The target was the T3SS (YopN, CesT) and YbjN peptide-binding chaperone 1 from Micromonospora.

Target sequence: MNRTDGKAIAALFEQIGWTCEVVDEHTVVTGYRCPVPGYHYPLLIEVKATPHWVYLRALLQREVSFAARGPVLRLISELNVHSRQAKFLLVQGCVVIQAEVPAVQWHPGVFQDMLQTVCRLGTYSGVEISVLATDLTVGVLFEAVQRRAEEADAHTLLGQPEQELDFDISVNRIQDWSQPSEGDA

Starting minibinder: MSIKKIIKILKNPDVREFFLEKSSELLDEGKISRSMAYILIIIIGYFPGDKKFRELKKKLIEKFF

Modelled complex:
Amino acid sequence: MNRTDGKAIAALFEQIGWTCEVVDEHTVVTGYRCPVPGYHYPLLIEVKATPHWVYLRALLQREVSFAARGPVLRLISELNVHSRQAKFLLVQGCVVIQAEVPAVQWHPGVFQDMLQTVCRLGTYSGVEISVLATDLTVGVLFEAVQRRAEEADAHTLLGQPEQELDFDISVNRIQDWSQPSEGDA
Amino acid sequence: MSIKKIIKILKNPDVREFFLEKSSELLDEGKISRSMAYILIIIIGYFPGDKKFRELKKKLIEKFF
Repeated sequence: MNRTDGKAIAALFEQIGWTCEVVDEHTVVTGYRCPVPGYHYPLLIEVKATPHWVYLRALLQREVSFAARGPVLRLISELNVHSRQAKFLLVQGCVVIQAEVPAVQWHPGVFQDMLQTVCRLGTYSGVEISVLATDLTVGVLFEAVQRRAEEADAHTLLGQPEQELDFDISVNRIQDWSQPSEGDA
Repeated sequence: MSIKKIIKILKNPDVREFFLEKSSELLDEGKISRSMAYILIIIIGYFPGDKKFRELKKKLIEKFF
């Protein structure tokens, strides 16, 4: 039987060498510096337990400009198709990565999997989302490039539909980036 | 559109040339932020054999990093 109170959650962070703060009986906060080359990006992380669910949430982007909300929604919809265990949300103008599990299934292995997944998603997608959310020029460029590709009929010329996008793209380098920092939130 | 999808469609050299032209225009017009430059450098890094992309990467690094 695994405890879900704030002290028990903090002990899970301490077991993996993370500094954290118990905010109340059921809530722990911490931070993670996503290791992106030349660009360190903080991820504010909250673990909150309820009677039926334990939530692990990372605040990725605080203010999505009004004009960028459509493009950001389209991006996170695309990203959510392939994510497991966690999802991107746009809530009250903020982009959040959220994982959750039934409280009865909460244990140290599940905690570590949820934390790793949220941190990985933040590292892989955080800068992209942040830039799209605050700089409309990126969206304009990407849309123009997409239209050019559609005119060129590029998909039929580039090969097989089964070409996977996540194979062999600097995976070892990205994994090096996901090492947890010993800093606190 | 995600960076993964952009990289996929940039495998077509004509689309890649268009991307280069538009990115260079934006750079010359002063419309590229430091964060956007970072994203462009990541995308360019997937095409190490493209000489024009290497030249653009060099310009972006010199100006923003």

All structures and outcomes below were computed predictions, and none was confirmed by experiment.

## Mutant 1: F19L, I39Y

The short version for binder replacements F19L and I39Y: much worse predicted binding than the start. F19 had rested against target V145, and I39 against target V127, E128 and V131. The mutant could not be placed reliably, so its contacts were unknown. Leucine may have underfilled one site, or tyrosine crowded the other.

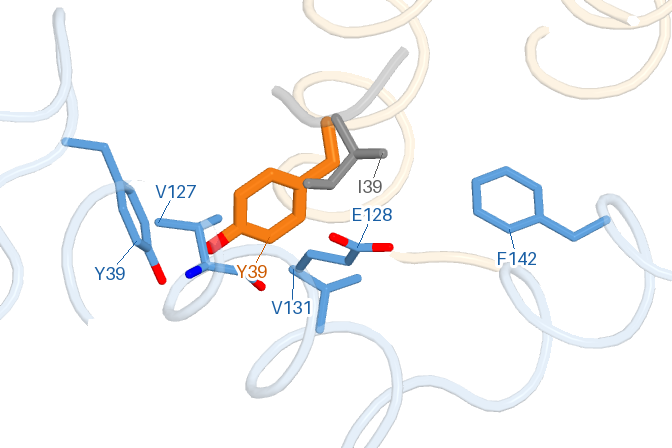
Binder I39Y overlaid on the earlier pose, with the old side chain gray, the new one orange, and target residues including V127, E128 and V131 blue. Dashes in these pictures mark polar contacts in a single prediction; some don't hold up in repeat predictions, and the text doesn't count them.

## Mutant 2: M1Q, N12M

Predicted binding under M1Q and N12M was severely impaired. Binder M1 had packed against target Q146, while N12 only grazed target A152. No dependable complex emerged, and these modest loop contacts did not explain so large a loss.

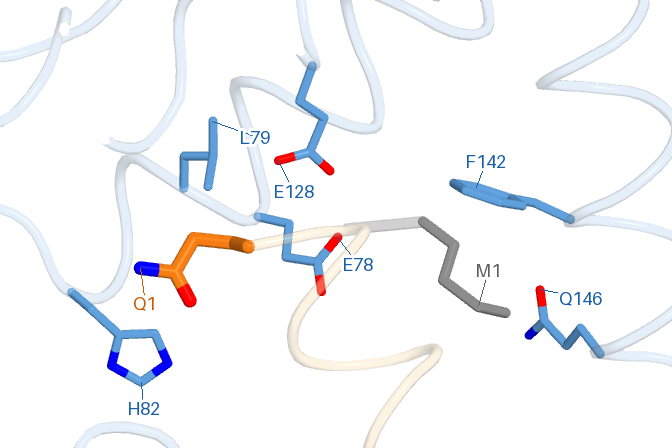
Binder M1Q overlaid on the earlier pose, near target F142 and Q146.

## Mutant 3: K4R, I6V

K4R with I6V, compared with the starting design, was predicted to enhance affinity, and both were carried forward. In binder helix 1, R4 brushed target H82, whereas lysine had had no steady partner. V6 kept the contact with target F142, which binder M1 now also reached. The smaller valine may have made room, but neither replacement was tested alone.

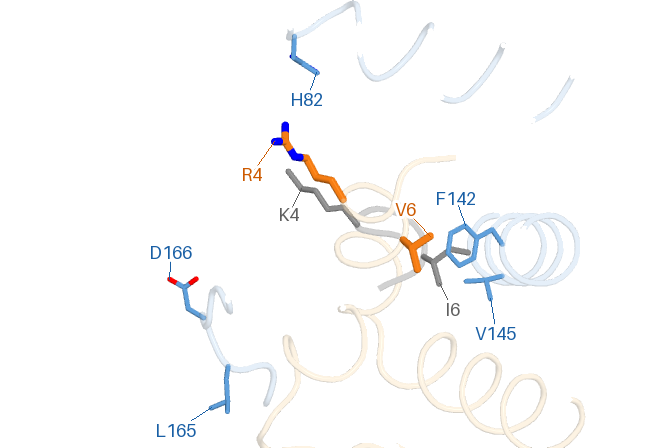
Binder K4R and I6V with target H82, F142 and V145.

## Mutant 4: V6I, I9V, K11R, F18N

The short version for V6I, I9V, K11R and F18N: much worse predicted binding than the best design so far. Binder V6, I9 and F18 had together covered target F142, A144, V145, R148 and A149, while K11 had no steady contact. The new arrangement was uncertain, but a small, polar asparagine at 18 plausibly suited this largely nonpolar surface poorly.

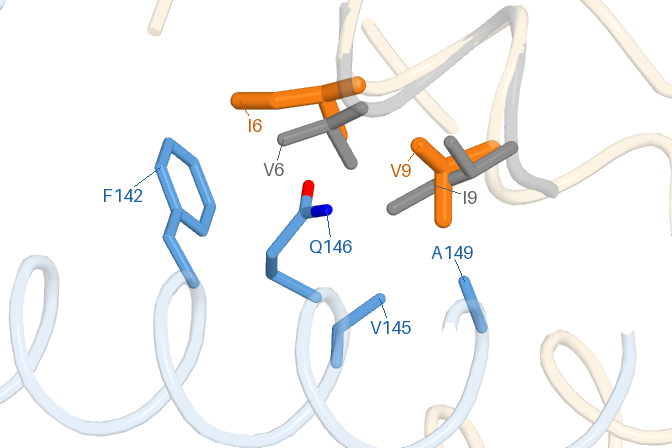
Binder I9V and V6I overlaid on the earlier pose, near target F142, V145 and A149.

## Mutant 5: S2T, I9V, F18E, G45S

Modelled binding under S2T, I9V, F18E and G45S was greatly impaired, with no trustworthy placement. Binder S2 had hydrogen-bonded to target E78, and G45 had no regular partner. As in mutant 4, shortening I9 and removing the F18 ring may have stripped hydrophobic cover from target V145.

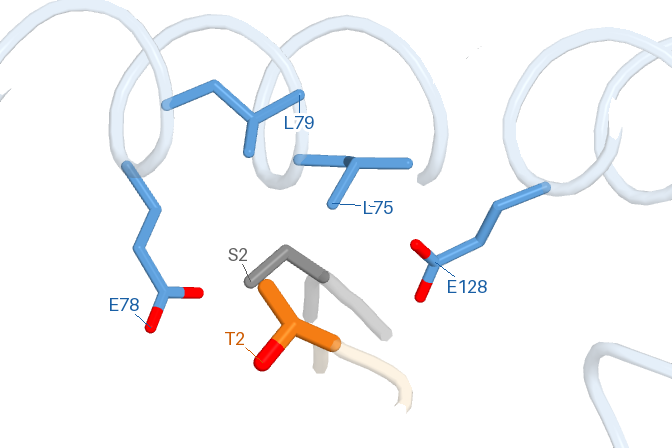
Binder S2T with target L75, E78 and L79.

## Mutant 6: I9L, S35P, I39F

I9L, S35P and I39F, compared with the best design so far, were predicted to reduce affinity. Binder L9 kept target V145 and A149 and added Q146. Proline at 35, lacking a hydroxyl, lost the hydrogen bond to target Y39, and binder F39 traded target V127 and V131 for F142.

Binder M36 also left target L141, and binder Y38 lost its hydrogen bond to the target P37 backbone. Together these changes suggested a poorer fit for helix 3.

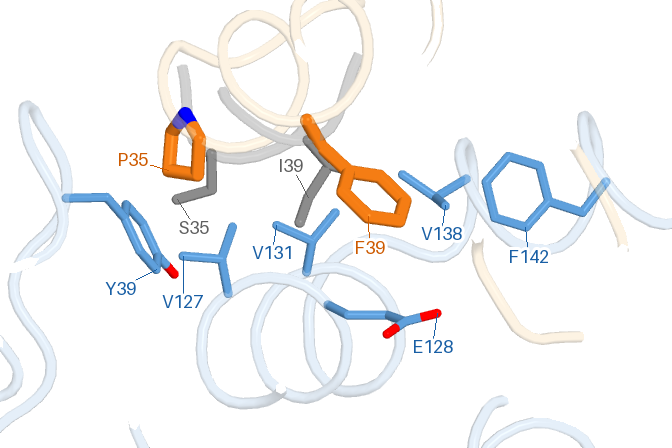
Binder I39F and S35P with target Y39, V127, V131 and F142.

## Mutant 7: F18I, I39D, Y46H, F47H

The short version for F18I, I39D, Y46H and F47H: binding was predicted to be far weaker. Binder F18 had covered the area around target V145, I39 had met target V127, E128 and V131, and Y46 had touched target I169. F47 had no stable contact. Burying aspartate beside two valines was a plausible cost, though no reliable structure showed it.

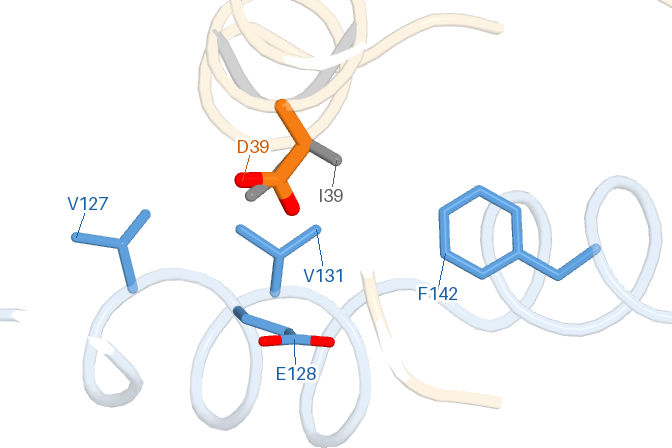
Binder I39D overlaid on the earlier pose, near target V127, E128 and V131.

## Mutant 8: L10Y, F19Y

Predicted binding under L10Y and F19Y was sharply impaired, and the binder's position became uncertain. Binder L10 had skimmed target V145, while F19 lay against target L141 and V145. Such aliphatic side chains offer no hydrogen bonds, so the added hydroxyls or bulk may have fitted badly.

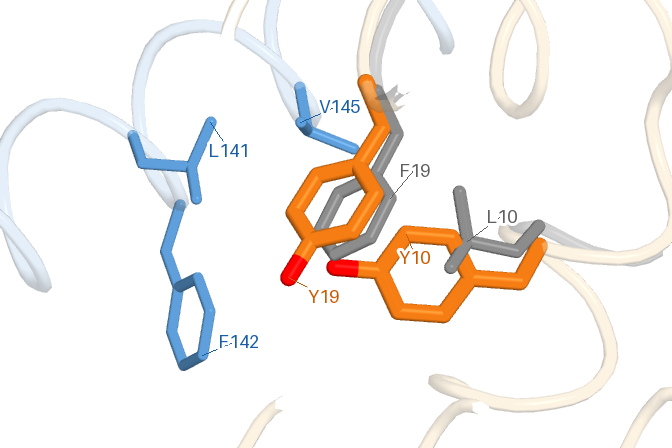
Binder F19Y and L10Y overlaid on the earlier pose, near target L141, F142 and V145.

## Mutant 9: K5T, R16A, M36N

K5T, R16A and M36N, compared with the best design so far, were predicted to reduce affinity greatly. Binder K5 had leaned on target E78, R16 had no lasting contact, and M36 had covered target T137, V138 and L141. The new contacts were unresolved, but asparagine was probably too short and polar for that patch.

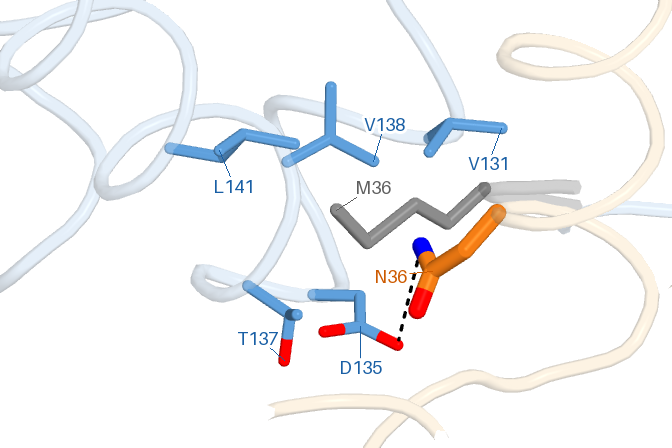
Binder M36N with target T137, V138 and L141.

## Mutant 10: I9R, R16V

The short version for I9R and R16V: worse predicted binding. Binder R9 kept target A149 and hydrogen-bonded to Q146, but gave up V145. Position 16 remained without a steady partner. Binder Y38 lost its bond to target P37, and I39 its packing against target V131. The new polar contact apparently did not repay these losses.

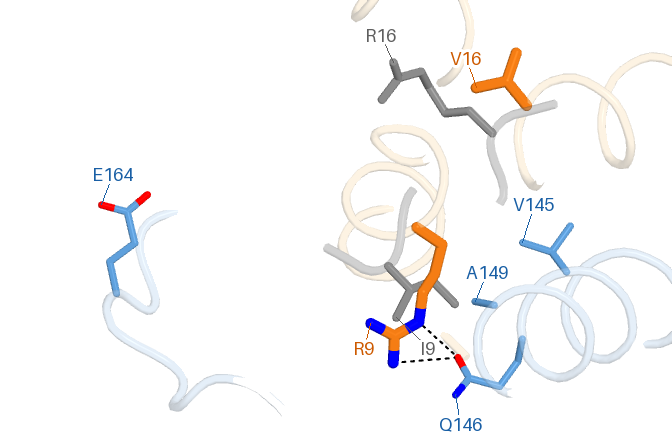
Binder I9R and R16V with target V145, Q146 and A149.

## Mutant 11: K5S, S33T, M36F

Computed binding under K5S, S33T and M36F was improved, and all three were kept. Binder S5 hydrogen-bonded to target E78, where lysine had only packed, and T33 preserved the bond to target D135. F36 covered target T137, V138 and L141, as methionine had. The new hydrogen bond or the more rigid ring could have helped, but their effects were not separated.

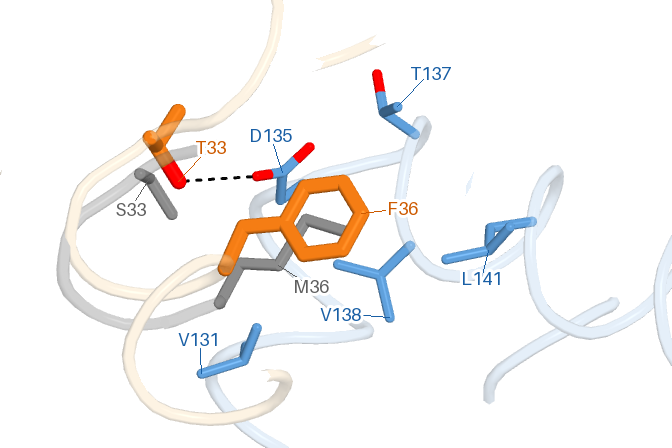
Binder M36F and S33T with target D135, T137, V138 and L141.

## Mutant 12: K31S, F36W

K31S with F36W, compared with the new best design so far, was predicted to reduce affinity steeply. Binder position 31 only grazed target T137, before and after. W36 retained target V138 and L141 but exchanged T137 for F142, while binder K22 gained contact with target L141. The larger ring may have been unable to sit where phenylalanine had.

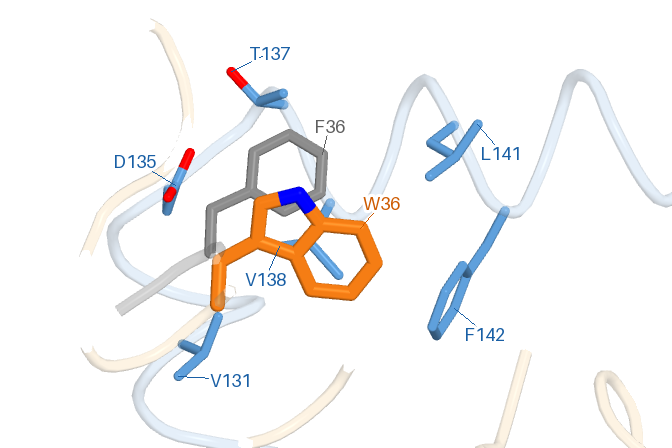
Binder F36W with target T137, V138, L141 and F142.

## Mutant 13: T33K, F36Y, Y46F

The short version for T33K, F36Y and Y46F: much worse modelled binding. Binder K33 lost the hydrogen bond to target D135, despite their complementary charges. Y36, like tryptophan, shifted from target T137 to F142, and F46 lost faint contacts with target D166, F167 and D168. Looser contact around target D135 and T137 was a possible cause.

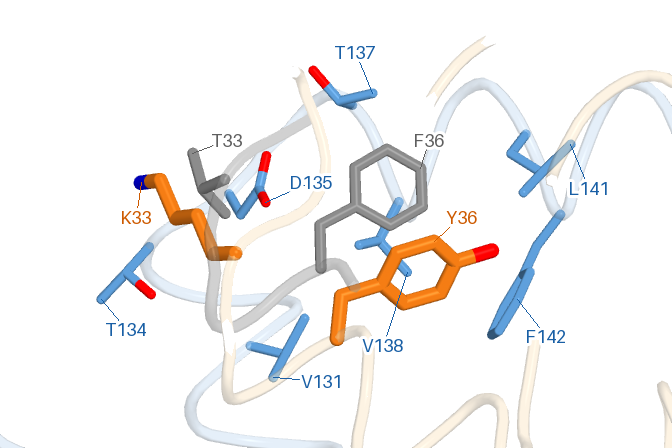
Binder F36Y and T33K with target D135, T137 and F142.

## Mutant 14: F18Y, F36W

Predicted binding under F18Y and F36W was impaired. Binder Y18 kept the packing against target A144, V145 and R148, but W36 again lost target T137, and binder I9 came away from target V145. Three mutants now suggested that position 36 disfavored side chains larger than phenylalanine's, although each carried other replacements.

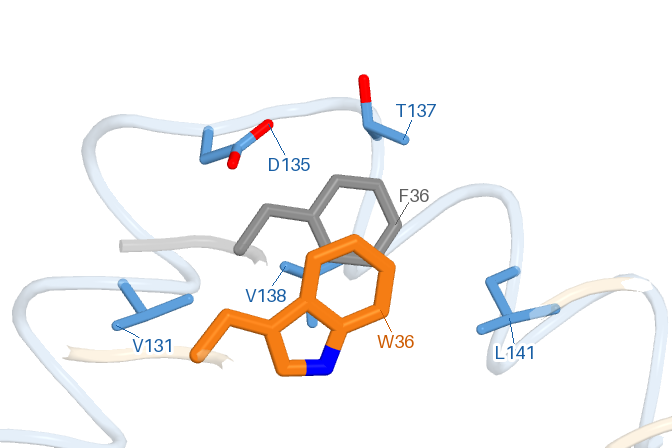
Binder F36W with target T137, V138 and L141.

## Mutant 15: S2A, I7E

S2A with I7E, compared with the best design so far, was predicted to weaken affinity greatly. Binder A2 retained the backbone hydrogen bond to target E78, but the bond from the serine hydroxyl was gone. E7 lost the nonpolar contact that isoleucine had made with target F167. Either loss could have mattered.

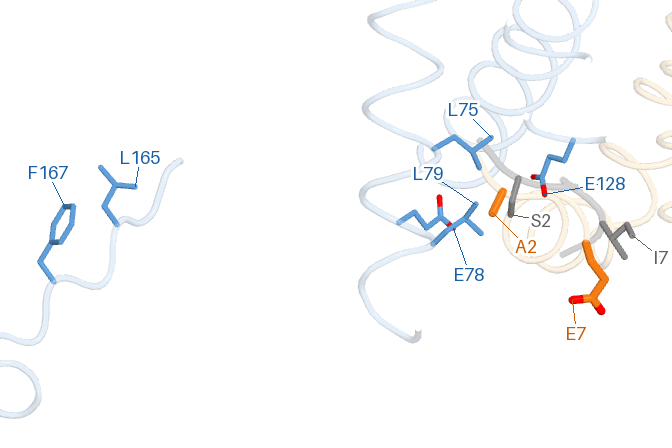
Binder S2A and I7E with target E78 and F167.

## Mutant 16: R4F, S23L

The short version for R4F and S23L: far worse predicted binding. Binder R4 had only brushed target H82, and S23 target L141. Both positions became hydrophobic and no credible complex resulted, which those light contacts did not explain.

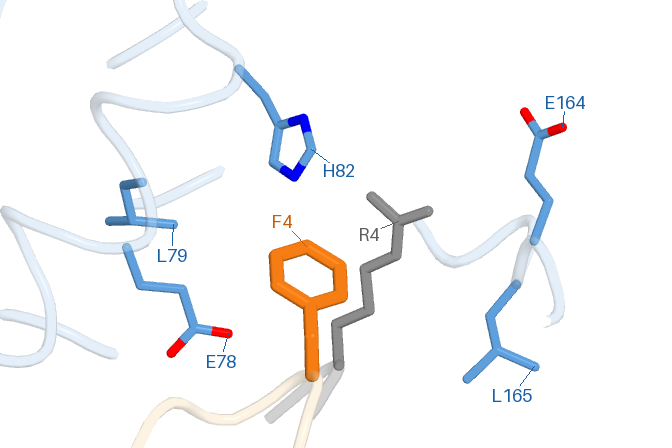
Binder R4F overlaid on the earlier pose, near target E78, H82 and L165.

## Mutant 17: I9L, L10A, K11Q, S35G

Modelled binding under I9L, L10A, K11Q and S35G was improved, and all four were kept. Binder L9 maintained packing against target V145, Q146 and A149. A10 lost a light touch on target V145, Q11 lost contact with target Q163, and G35 gave up the hydrogen bond to target Y39 and only skimmed target V131. These contacts did not account for the gain.

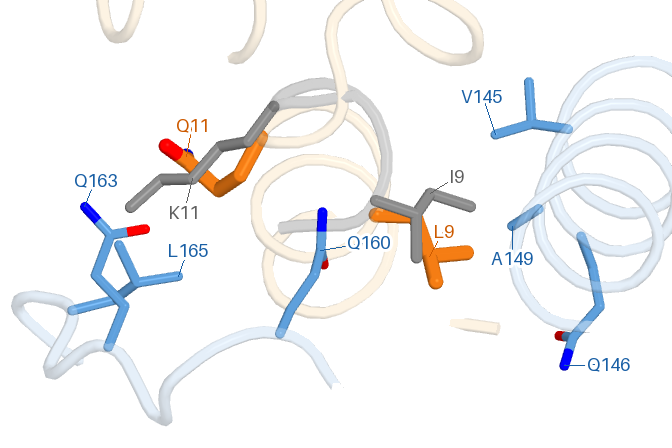
Binder I9L and K11Q with target V145, Q146, A149 and Q163.

## The final design and what the target favored

Mutant 17 was the best overall, with far better predicted binding than the start. It carried K4R, K5S, I6V, I9L, L10A, K11Q, S33T, S35G and M36F.

Final sequence: MSIRSVIKLAQNPDVREFFLEKSSELLDEGKITRGFAYILIIIIGYFPGDKKFRELKKKLIEKFF

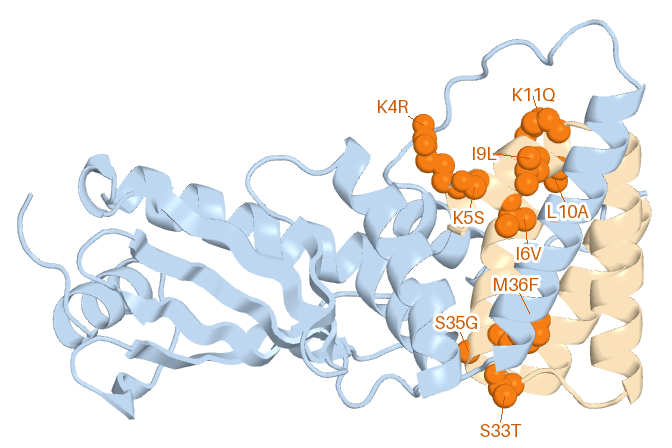
The final complex, with the target pale blue, the binder pale orange and side chains that differ from the start as orange spheres.

The predictions favored hydrophobic cover along the target helix from T137 to A149: valine at binder position 6, leucine or isoleucine at 9, and phenylalanine at 18, 19 and 36. They also favored isoleucine at 39, against target E128 and V131. Binder Y38, I42 and Y46 extended the packing to target residues between I169 and I174, and binder I41, K57, I61 and F65 met target W177, though most of these positions were never varied.

Near the target's acidic residues, the predictions favored small hydroxyl side chains: serine at binder positions 2 and 5 for target E78, and threonine or serine at 33 for target D135.

They disfavored designs with charged or small polar residues at binder positions 9, 18, 36 or 39, tyrosine or tryptophan at 36, aromatic rings at 39, or no hydroxyl at 2 or 33. Because every mutant combined replacements, each of these preferences remained an inference.